Edits to a nanobody against a polymerase beta nucleotidyltransferase domain protein

The target was the polymerase beta nucleotidyltransferase domain-containing protein of Marinobacterium nitratireducens.

Target sequence: MSDQDRLLERIEQLAQKNDNITVLWLYGSRAKGTAQPESDYDLAVAFRRFPDDAWDRRLQPELLALEWADELGMPTSRLSVADINHIPLTLAHSIIRDGKVLLANDRLRLAREENRITSMWELDHEYHKRQFGDV

Starting nanobody, numbered sequentially along the chain: QVKLEESGGGLVQAGRSLRLSCAASEHIFSSNYAGWFRQAPGKERESVAVIKVKSDSTSYADSVKGRFTISRDNAKKTLYLQMNSLKPEDTAVYYCAAIWVDPRISTSWGQGTQVTVSS

A model of the two together, with the target as the first chain:
């Protein structure tokens, strides 16, 4: 079992204990198989609950990354967490296309996020085609 | 509710240092995290430095790494931010905060202290 496999297993266990996590993705170089040993771990999460305050909501992924880096005994610079609901569409689309689902406690939520992001991406692409024609 | 009060701000030349303090009326470190945030005119408030209360693990914004250090004194119920090698880009109102992981509990903020860095 590789060091990466052991670490991902620990991350999945941490996610299973957190009832505010419905879906967890791995993305970036480690999901694509192009990672170096020192490459970061790029994670994305579908949170179940969000604070009412927009600032506290922006903090959710940052605090989760800090918590998990501490629990795993790794530098905070080596782990990032994205909120699938509050990132640019291009990143969200790459996560659902090229990322790996590490955990899906709520498979309906997973389907909703995949459908939402794919539909938004296709609509954006269709608008671009109409503006610039068939080239 | 934790009441927070920042101090140590002011006008300072680029390259100099300031130390911010955040005093609490109650134990600020009953929270899960404590941190420093800043807001420049016309910009959104951003994270500067955060410390996890249980372990003293820290996280810093890339723009301040190596220059700023967050620390605390439990006995004095005080959070600090040591700001070295200050740049004009560091000009902002600086806020301290007590933060809980439970999303139903809102972050407690101080009133802010102005830091102005002149070239």
């Amino acid at each position: 079992m590789s060091d990466q496999d052991r670490l991902l297993e620990r991350i999945e266990q941490l996610a299973q204990k957190n009832d505010n996590i419905t879906v967890l993705w791995l993305y970036g170089s480690r999901a694509k198989g192009t990672a170096q040993p020192e490459s970061d771990y790029d994670l994305a999460v579908a949170f179940r609950r969000f604070p009412d305050d927009a600032w506290d909501r922006r903090l959710q992924p940052e605090l989760l990354a800090l918590e998990w880096a501490d629990e795993l005994g790794m530098p905070t610079s080596r782990l990032s967490v994205a909120d699938i609901n509050h990132i640019p569409l291009t990143l969200a689309h790459s996560i659902i296309r090229d990322g790996k689902v590490l955990l899906a406690n709520d498979r309906l939520r997973l389907a909703r996020e995949e459908n939402r992001i794919t539909s938004m991406w296709e609509l954006d692409h269709e608008y671009h085609k109409r503006q610039f024609g068939d080239v | 509710q934790v009441k927070l009060e920042e101090s140590g701000g002011g006008l300072v030349q680029a390259g100099r240092s300031l130390r911010l303090s955040c005093a609490a009326s109650e134990h600020i470190f009953s929270s899960n995290y404590a941190g420093w945030f800043r807001q420049a005119p016309g910009k959104e408030r951003e994270s500067v430095a955060v410390i996890k209360v249980k372990s003293d693990s820290t996280s810093y914004a890339d723009s301040v790494k190596g220059r700023f250090t967050i620390s605390r004194d439990n006995a004095k119920k005080t959070l600090y931010l040591q700001m070295n090698s200050l740049k004009p880009e560091d000009t902002a109102v600086y806020y301290c905060a007590a933060i809980w992981v439970d999303p139903r509990i809102s972050t407690s903020w101080g009133q802010g202290t102005q830091v102005t860095v002149s070239s």

All structures and effects on binding described here were computed, and none was measured experimentally.

Step 1. Editing Thr58 to Ala in CDR2 was predicted to be harmless. Both side chains only grazed target Leu66 and Thr76, so the threonine apparently contributed little. The starting design remained the reference.

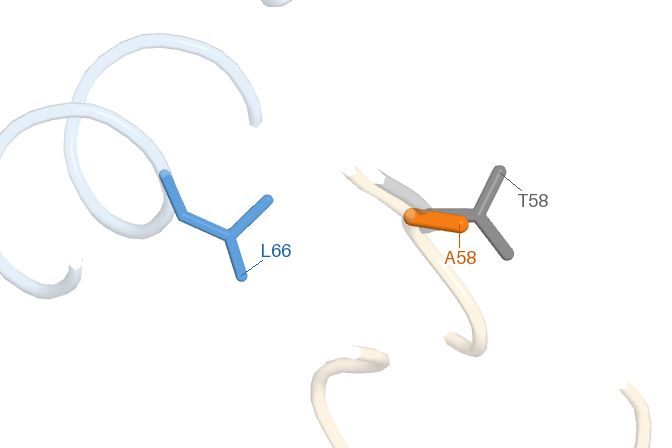
Thr58 to Ala near target Leu66, with the old side chain in gray, the new one in orange and the target in blue. Each close-up shows one of several predicted models, with close polar atoms joined by dashes; the text counts only contacts that most of the models share.

Step 2. With Pro103 to Asn in CDR3, the modelled interaction got much stronger. Proline had rested against target Pro51, whereas asparagine only brushed target Arg49. However, binder Ile105 gained contacts with target Asp56, Leu59 and Gln60, suggesting that removing the rigid proline let the loop settle against the helix. This design became the reference.

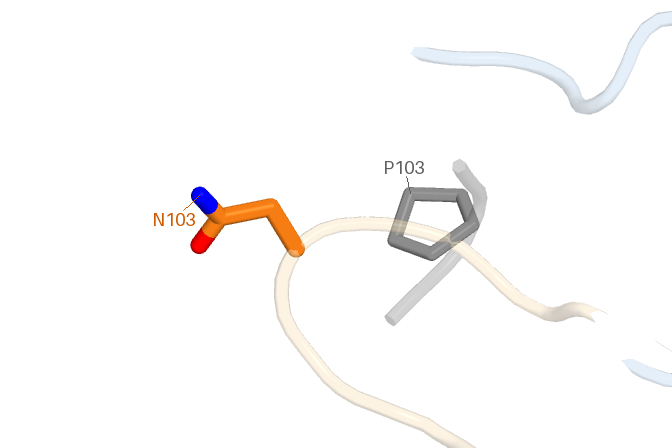
Pro103 to Asn, with the old binder laid onto the new pose.

Step 3. Tyr33 to Arg in CDR1 was expected to reduce affinity. Tyrosine had covered target Leu63 and Leu66 and hydrogen-bonded to Glu67. Arginine formed a salt bridge with Glu67 but left the leucines, and the pose shifted. Despite some new contacts elsewhere, binder Lys52 and Ser55 lost their bonds to target Asp70. An aromatic ring seemed better suited to this nonpolar patch, and tyrosine was kept.

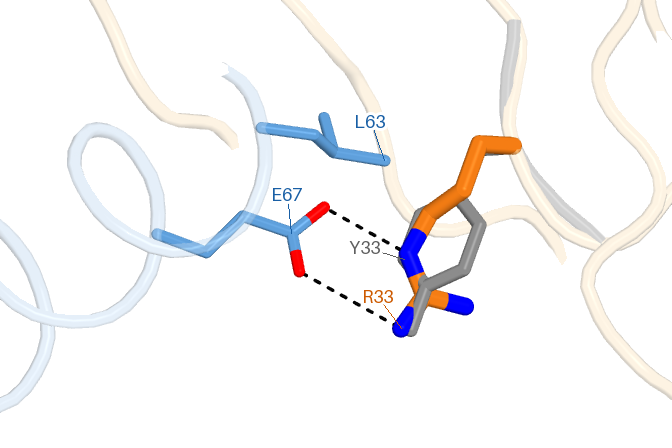
Tyr33 to Arg near target Leu63 and Glu67, with the old binder laid onto the new pose.

Step 4. The predicted effect of Ser55 to Arg in CDR2 was negative. A hydrogen bond to target Asp70 became a salt bridge, but binder Ser57 lost its close fit against that aspartate. The larger side chain may have crowded the site, and the edit was dropped.

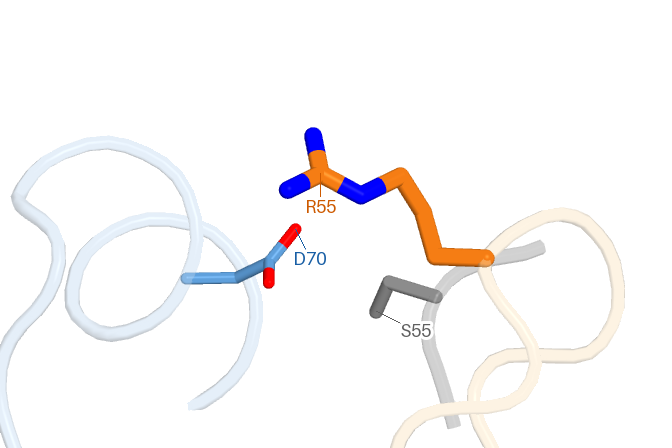
Ser55 to Arg beside target Asp70.

Step 5. Ser59 to Ile in CDR2 was predicted to diminish binding. Isoleucine retained serine's contact with target Leu66 and also reached Thr76, so the contacts did not explain the loss. Serine stayed.

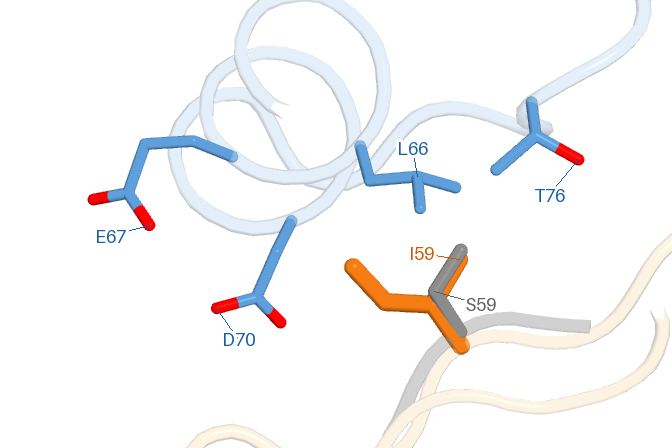
Ser59 to Ile near target Leu66, Glu67, Asp70 and Thr76, with the old binder laid onto the new pose.

Step 6. Asn103 to Gln left the modelled interaction essentially unchanged. Both amides made only glancing contact with target Arg49, consistent with the earlier gain having come from the removal of proline. The reference kept asparagine.

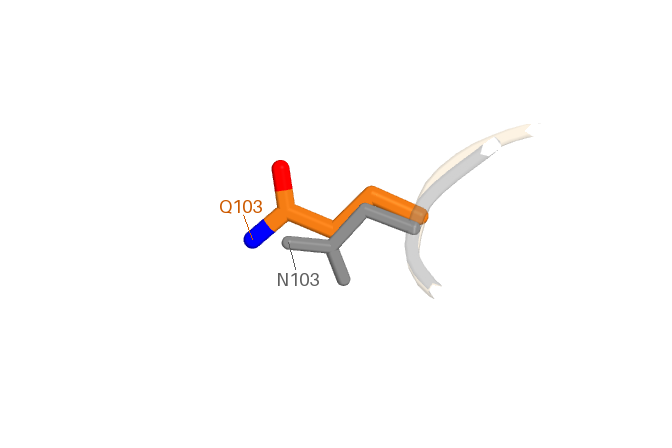
Asn103 to Gln, with no target residue close enough to be drawn.

Step 7. Arg104 to Thr in CDR3 was predicted to be helpful. Arginine had lightly touched target Pro51 and Asp52, and threonine skimmed only Pro51. No new contact accounted for the gain, although a shorter side chain may have been easier to accommodate. This design became the reference.

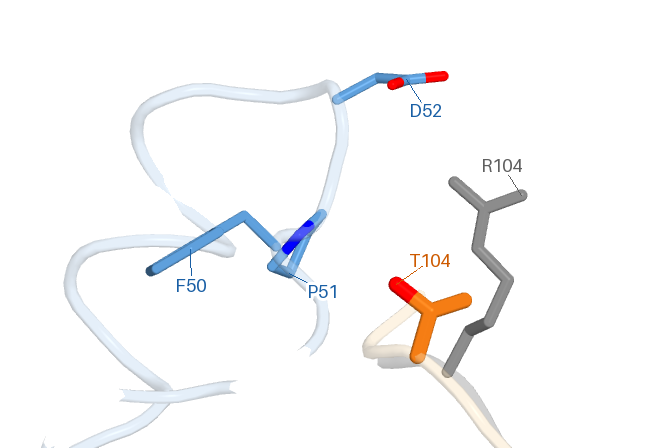
Arg104 to Thr near target Phe50, Pro51 and Asp52.

Step 8. For Asp102 to Tyr in CDR3, the predicted effect was neutral. Neither residue made a persistent contact with the target, which probably explained the tolerance. The edit was not retained.

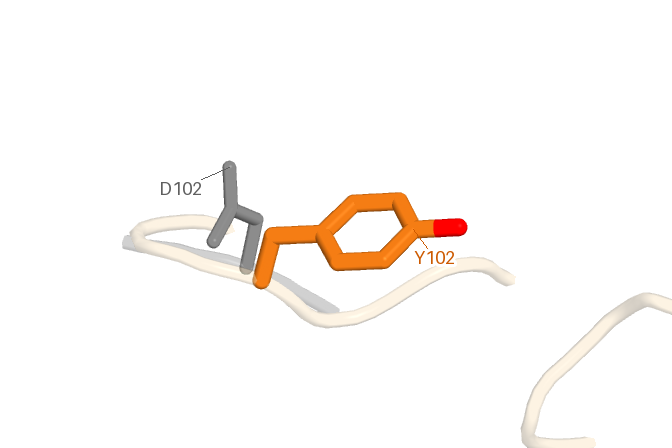
Asp102 to Tyr, with no target residue close enough to be drawn.

Step 9. Lys52 to Arg and Ser55 to Tyr in CDR2, combined with Asn103 to Asp, were predicted to be harmful. Lysine had formed salt bridges with target Glu67 and Asp70, whereas arginine paired with Asp70 and Glu71. Binder Asp103 preserved a backbone hydrogen bond that Asn103 now made to target Arg49. However, hydrogen bonds from binder positions 55 and 33 to target Asp70 and Glu67, respectively, disappeared, and binder Ser57 again fitted less closely. Crowding around the aspartate was plausible, but no single edit could be blamed. None was kept.

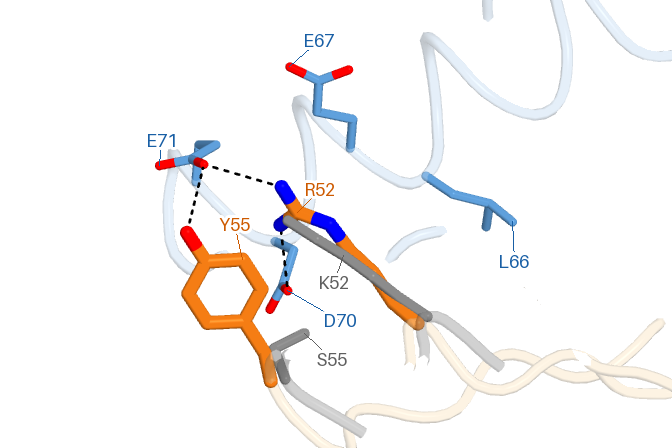
Lys52 to Arg and Ser55 to Tyr near target Leu66, Glu67, Asp70 and Glu71.

Step 10. Ile105 to Tyr, Ser106 to Lys and Thr107 to Lys, all in CDR3, made the modelled interaction much weaker. Isoleucine had lain across target Pro51, Asp56, Leu59, Gln60 and Leu63, whereas tyrosine engaged only Asp56, with a hydrogen bond. Binder Lys106 made no lasting contact, and Lys107 exchanged threonine's hydrogen bond to target Asp56 for salt bridges with Asp53 and Asp56. Binder Asn103 also lost its backbone bond. The new polar contacts apparently could not replace the lost nonpolar fit, and the set was discarded.

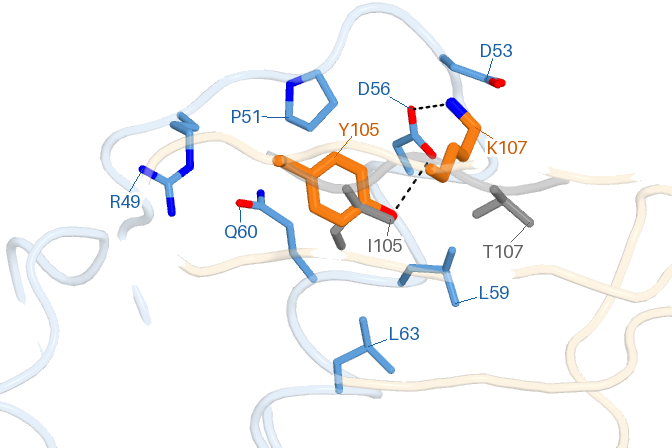
Ile105 to Tyr and Thr107 to Lys near target Asp53, Asp56, Leu59 and Leu63.

Step 11. Together, Tyr33 to Phe, Lys52 to Leu and Asn103 to Leu were expected to enhance affinity. Binder Phe33 still covered target Leu63 and Leu66, without the hydrogen bond to Glu67. Binder Leu52 gave up lysine's salt bridges and lay against target Leu66 and Asp70. Binder Leu103 met target Asp19, Asn20 and Arg49, with its backbone bond now going to Asn20. Elsewhere, binder Lys54 paired with target Glu71, binder Ile99 reached target Leu63, and binder Thr104 reached target Arg49. Broader nonpolar contact probably helped, although the edits were not separated. All three entered the reference.

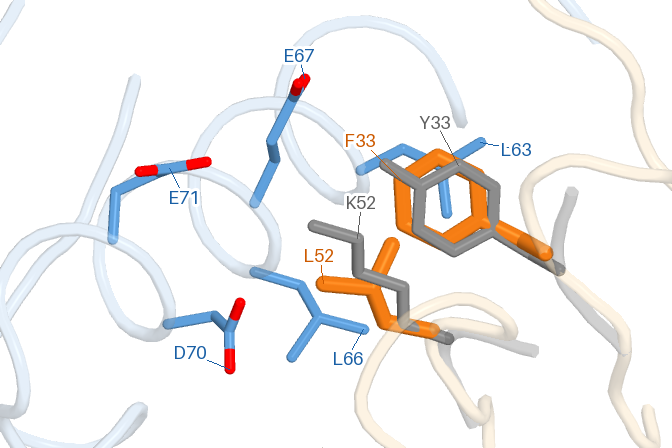
Lys52 to Leu and Tyr33 to Phe near target Leu63, Leu66, Glu67, Asp70 and Glu71.

Step 12. Ile105 to Arg was predicted to diminish binding. Isoleucine had contacted target Asp56, Leu59 and Leu63, but arginine found no stable partner. Neighboring binder residues Leu103 and Thr104 also lost contacts, suggesting that a compact hydrophobic side chain anchored the loop. Isoleucine was retained.

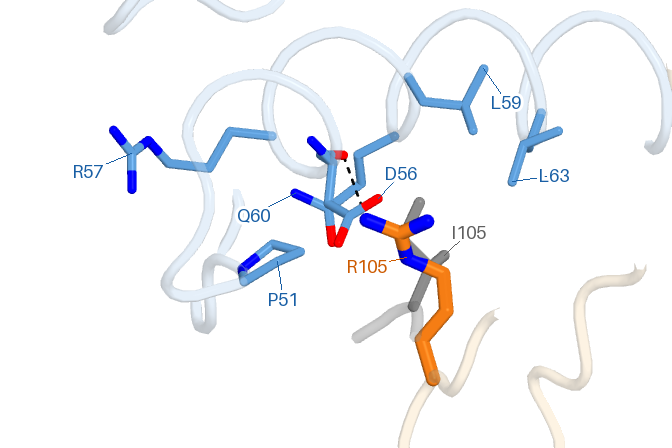
Ile105 to Arg near target Asp56, Leu59, Gln60 and Leu63.

Step 13. Ser57 to Asp in CDR2 had a strongly negative predicted effect. Serine had hydrogen-bonded to target Asp70, and the edit put a second negative charge there instead. Repulsion was the likely cause, and the reference stood.

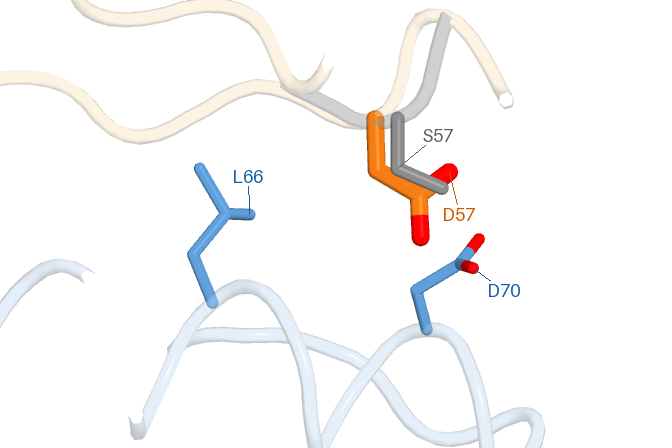
Ser57 to Asp near target Leu66 and Asp70.

Step 14. Leu52 to Asn was expected to reduce affinity sharply. Asparagine lost leucine's contact with target Leu66 and scarcely reached Asp70, while the salt bridge from binder Lys54 to target Glu71 disappeared. A short polar side chain seemed unable to fill this space, so leucine stayed.

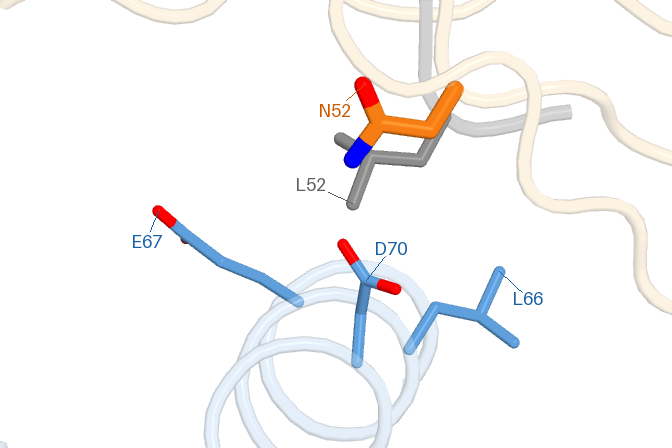
Leu52 to Asn near target Leu66, Glu67 and Asp70.

Step 15. Leu52 to Phe, with Ile99 to Thr and Ile105 to Val in CDR3, was predicted to be very harmful. The original residues had together covered target Asp56, Leu59, Leu63, Leu66 and Asp70. The variant could not be placed reliably on the target, leaving its contacts and the responsible edit unknown. It was set aside.

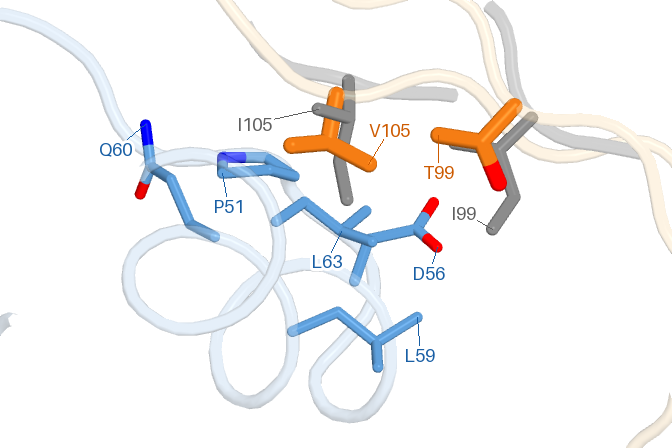
Ile105 to Val and Ile99 to Thr near target Asp56, Leu59 and Leu63.

Step 16. Leu103 to Gln was predicted to be harmless. Glutamine lost the contacts with target Asp19 and Asn20 but stayed against Arg49 and made a backbone hydrogen bond to it. This tolerance suggested that the gain in step 11 owed more to binder positions 33 and 52. The reference kept leucine.

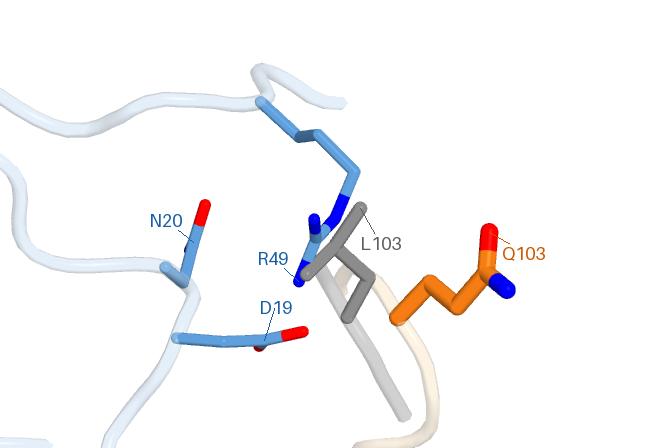
Leu103 to Gln near target Asp19, Asn20 and Arg49.

Step 17. After Val50 to Phe in CDR2, the modelled interaction got weaker. Valine had contacted target Leu66, and phenylalanine added Glu62 and Leu63, while binder Ser59 gained a hydrogen bond to target Thr76. These gains did not explain the result, though the ring may have been too bulky. Valine was retained.

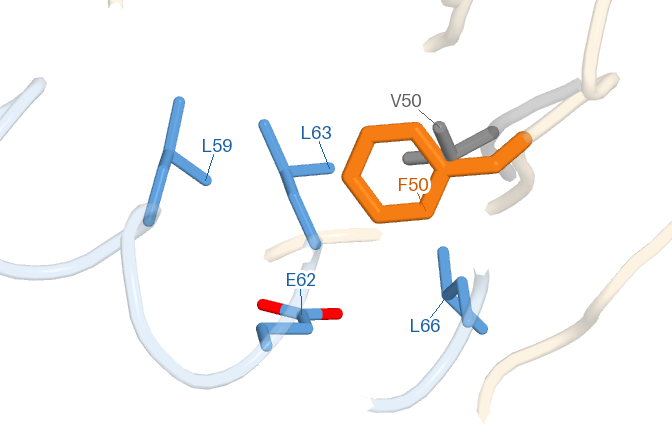
Val50 to Phe near target Leu59, Glu62, Leu63 and Leu66.

Step 18. Ser57 to Ala, Asp102 to Tyr and Ile105 to Val together left predicted binding about the same. Alanine stayed against target Asp70 without serine's hydrogen bond, and tyrosine remained free of lasting contacts. Valine kept isoleucine's contacts and added target Gln60, while binder Leu103 lost its backbone bond. Small neutral and branched nonpolar residues thus seemed acceptable at binder positions 57 and 105, respectively. The reference was unchanged.

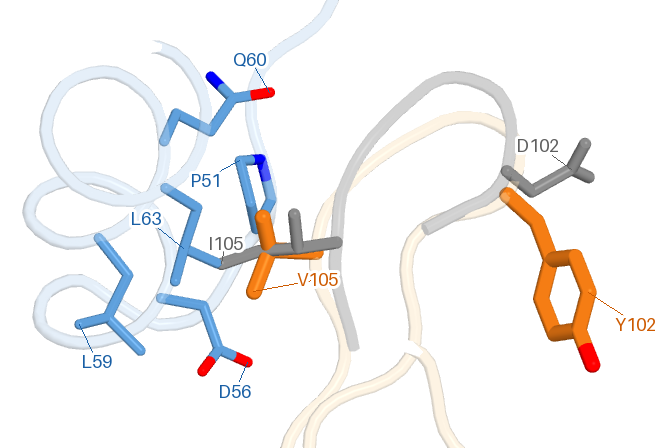
Ile105 to Val and Asp102 to Tyr, shown with target Pro51, Asp56, Leu59, Gln60 and Leu63.

The best design was the reference from step 11, which differed from the start by Tyr33 to Phe, Lys52 to Leu, Pro103 to Leu and Arg104 to Thr. It was predicted to bind far more strongly, and its interface was modelled with confidence.

Final sequence: QVKLEESGGGLVQAGRSLRLSCAASEHIFSSNFAGWFRQAPGKERESVAVILVKSDSTSYADSVKGRFTISRDNAKKTLYLQMNSLKPEDTAVYYCAAIWVDLTISTSWGQGTQVTVSS

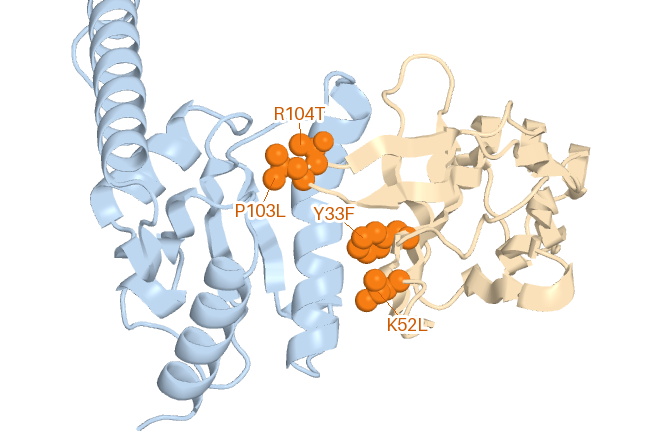
The final complex, with the target in pale blue, the binder in pale orange and the side chains that differ from the start as orange spheres.

The predictions favored nonpolar cover for the target's helical Leu59, Leu63 and Leu66: an aromatic ring at binder position 33, leucine at 52, valine at 50 and a branched aliphatic residue at 105, supported by Ile99. Around target Asp70, they favored small neutral residues at binder positions 55 and 57. Beside the target loop from Arg49 to Pro51, they preferred asparagine, glutamine or leucine to proline at binder position 103, and threonine to arginine at 104. The final model also paired binder Lys54 with target Glu71 and binder Thr107 with target Asp56. Its framework residues Phe37, Glu44, Arg45 and Ser47, which were never edited, met target Leu59, Arg58, Trp55 and Glu62, respectively.

The predictions argued against a negative charge at binder position 57, a short polar residue at 52, arginine at 33, 55 or 105, phenylalanine at 50 and isoleucine at 59. Although the site was rich in acidic residues, they favored a close fit over its leucines above extra salt bridges.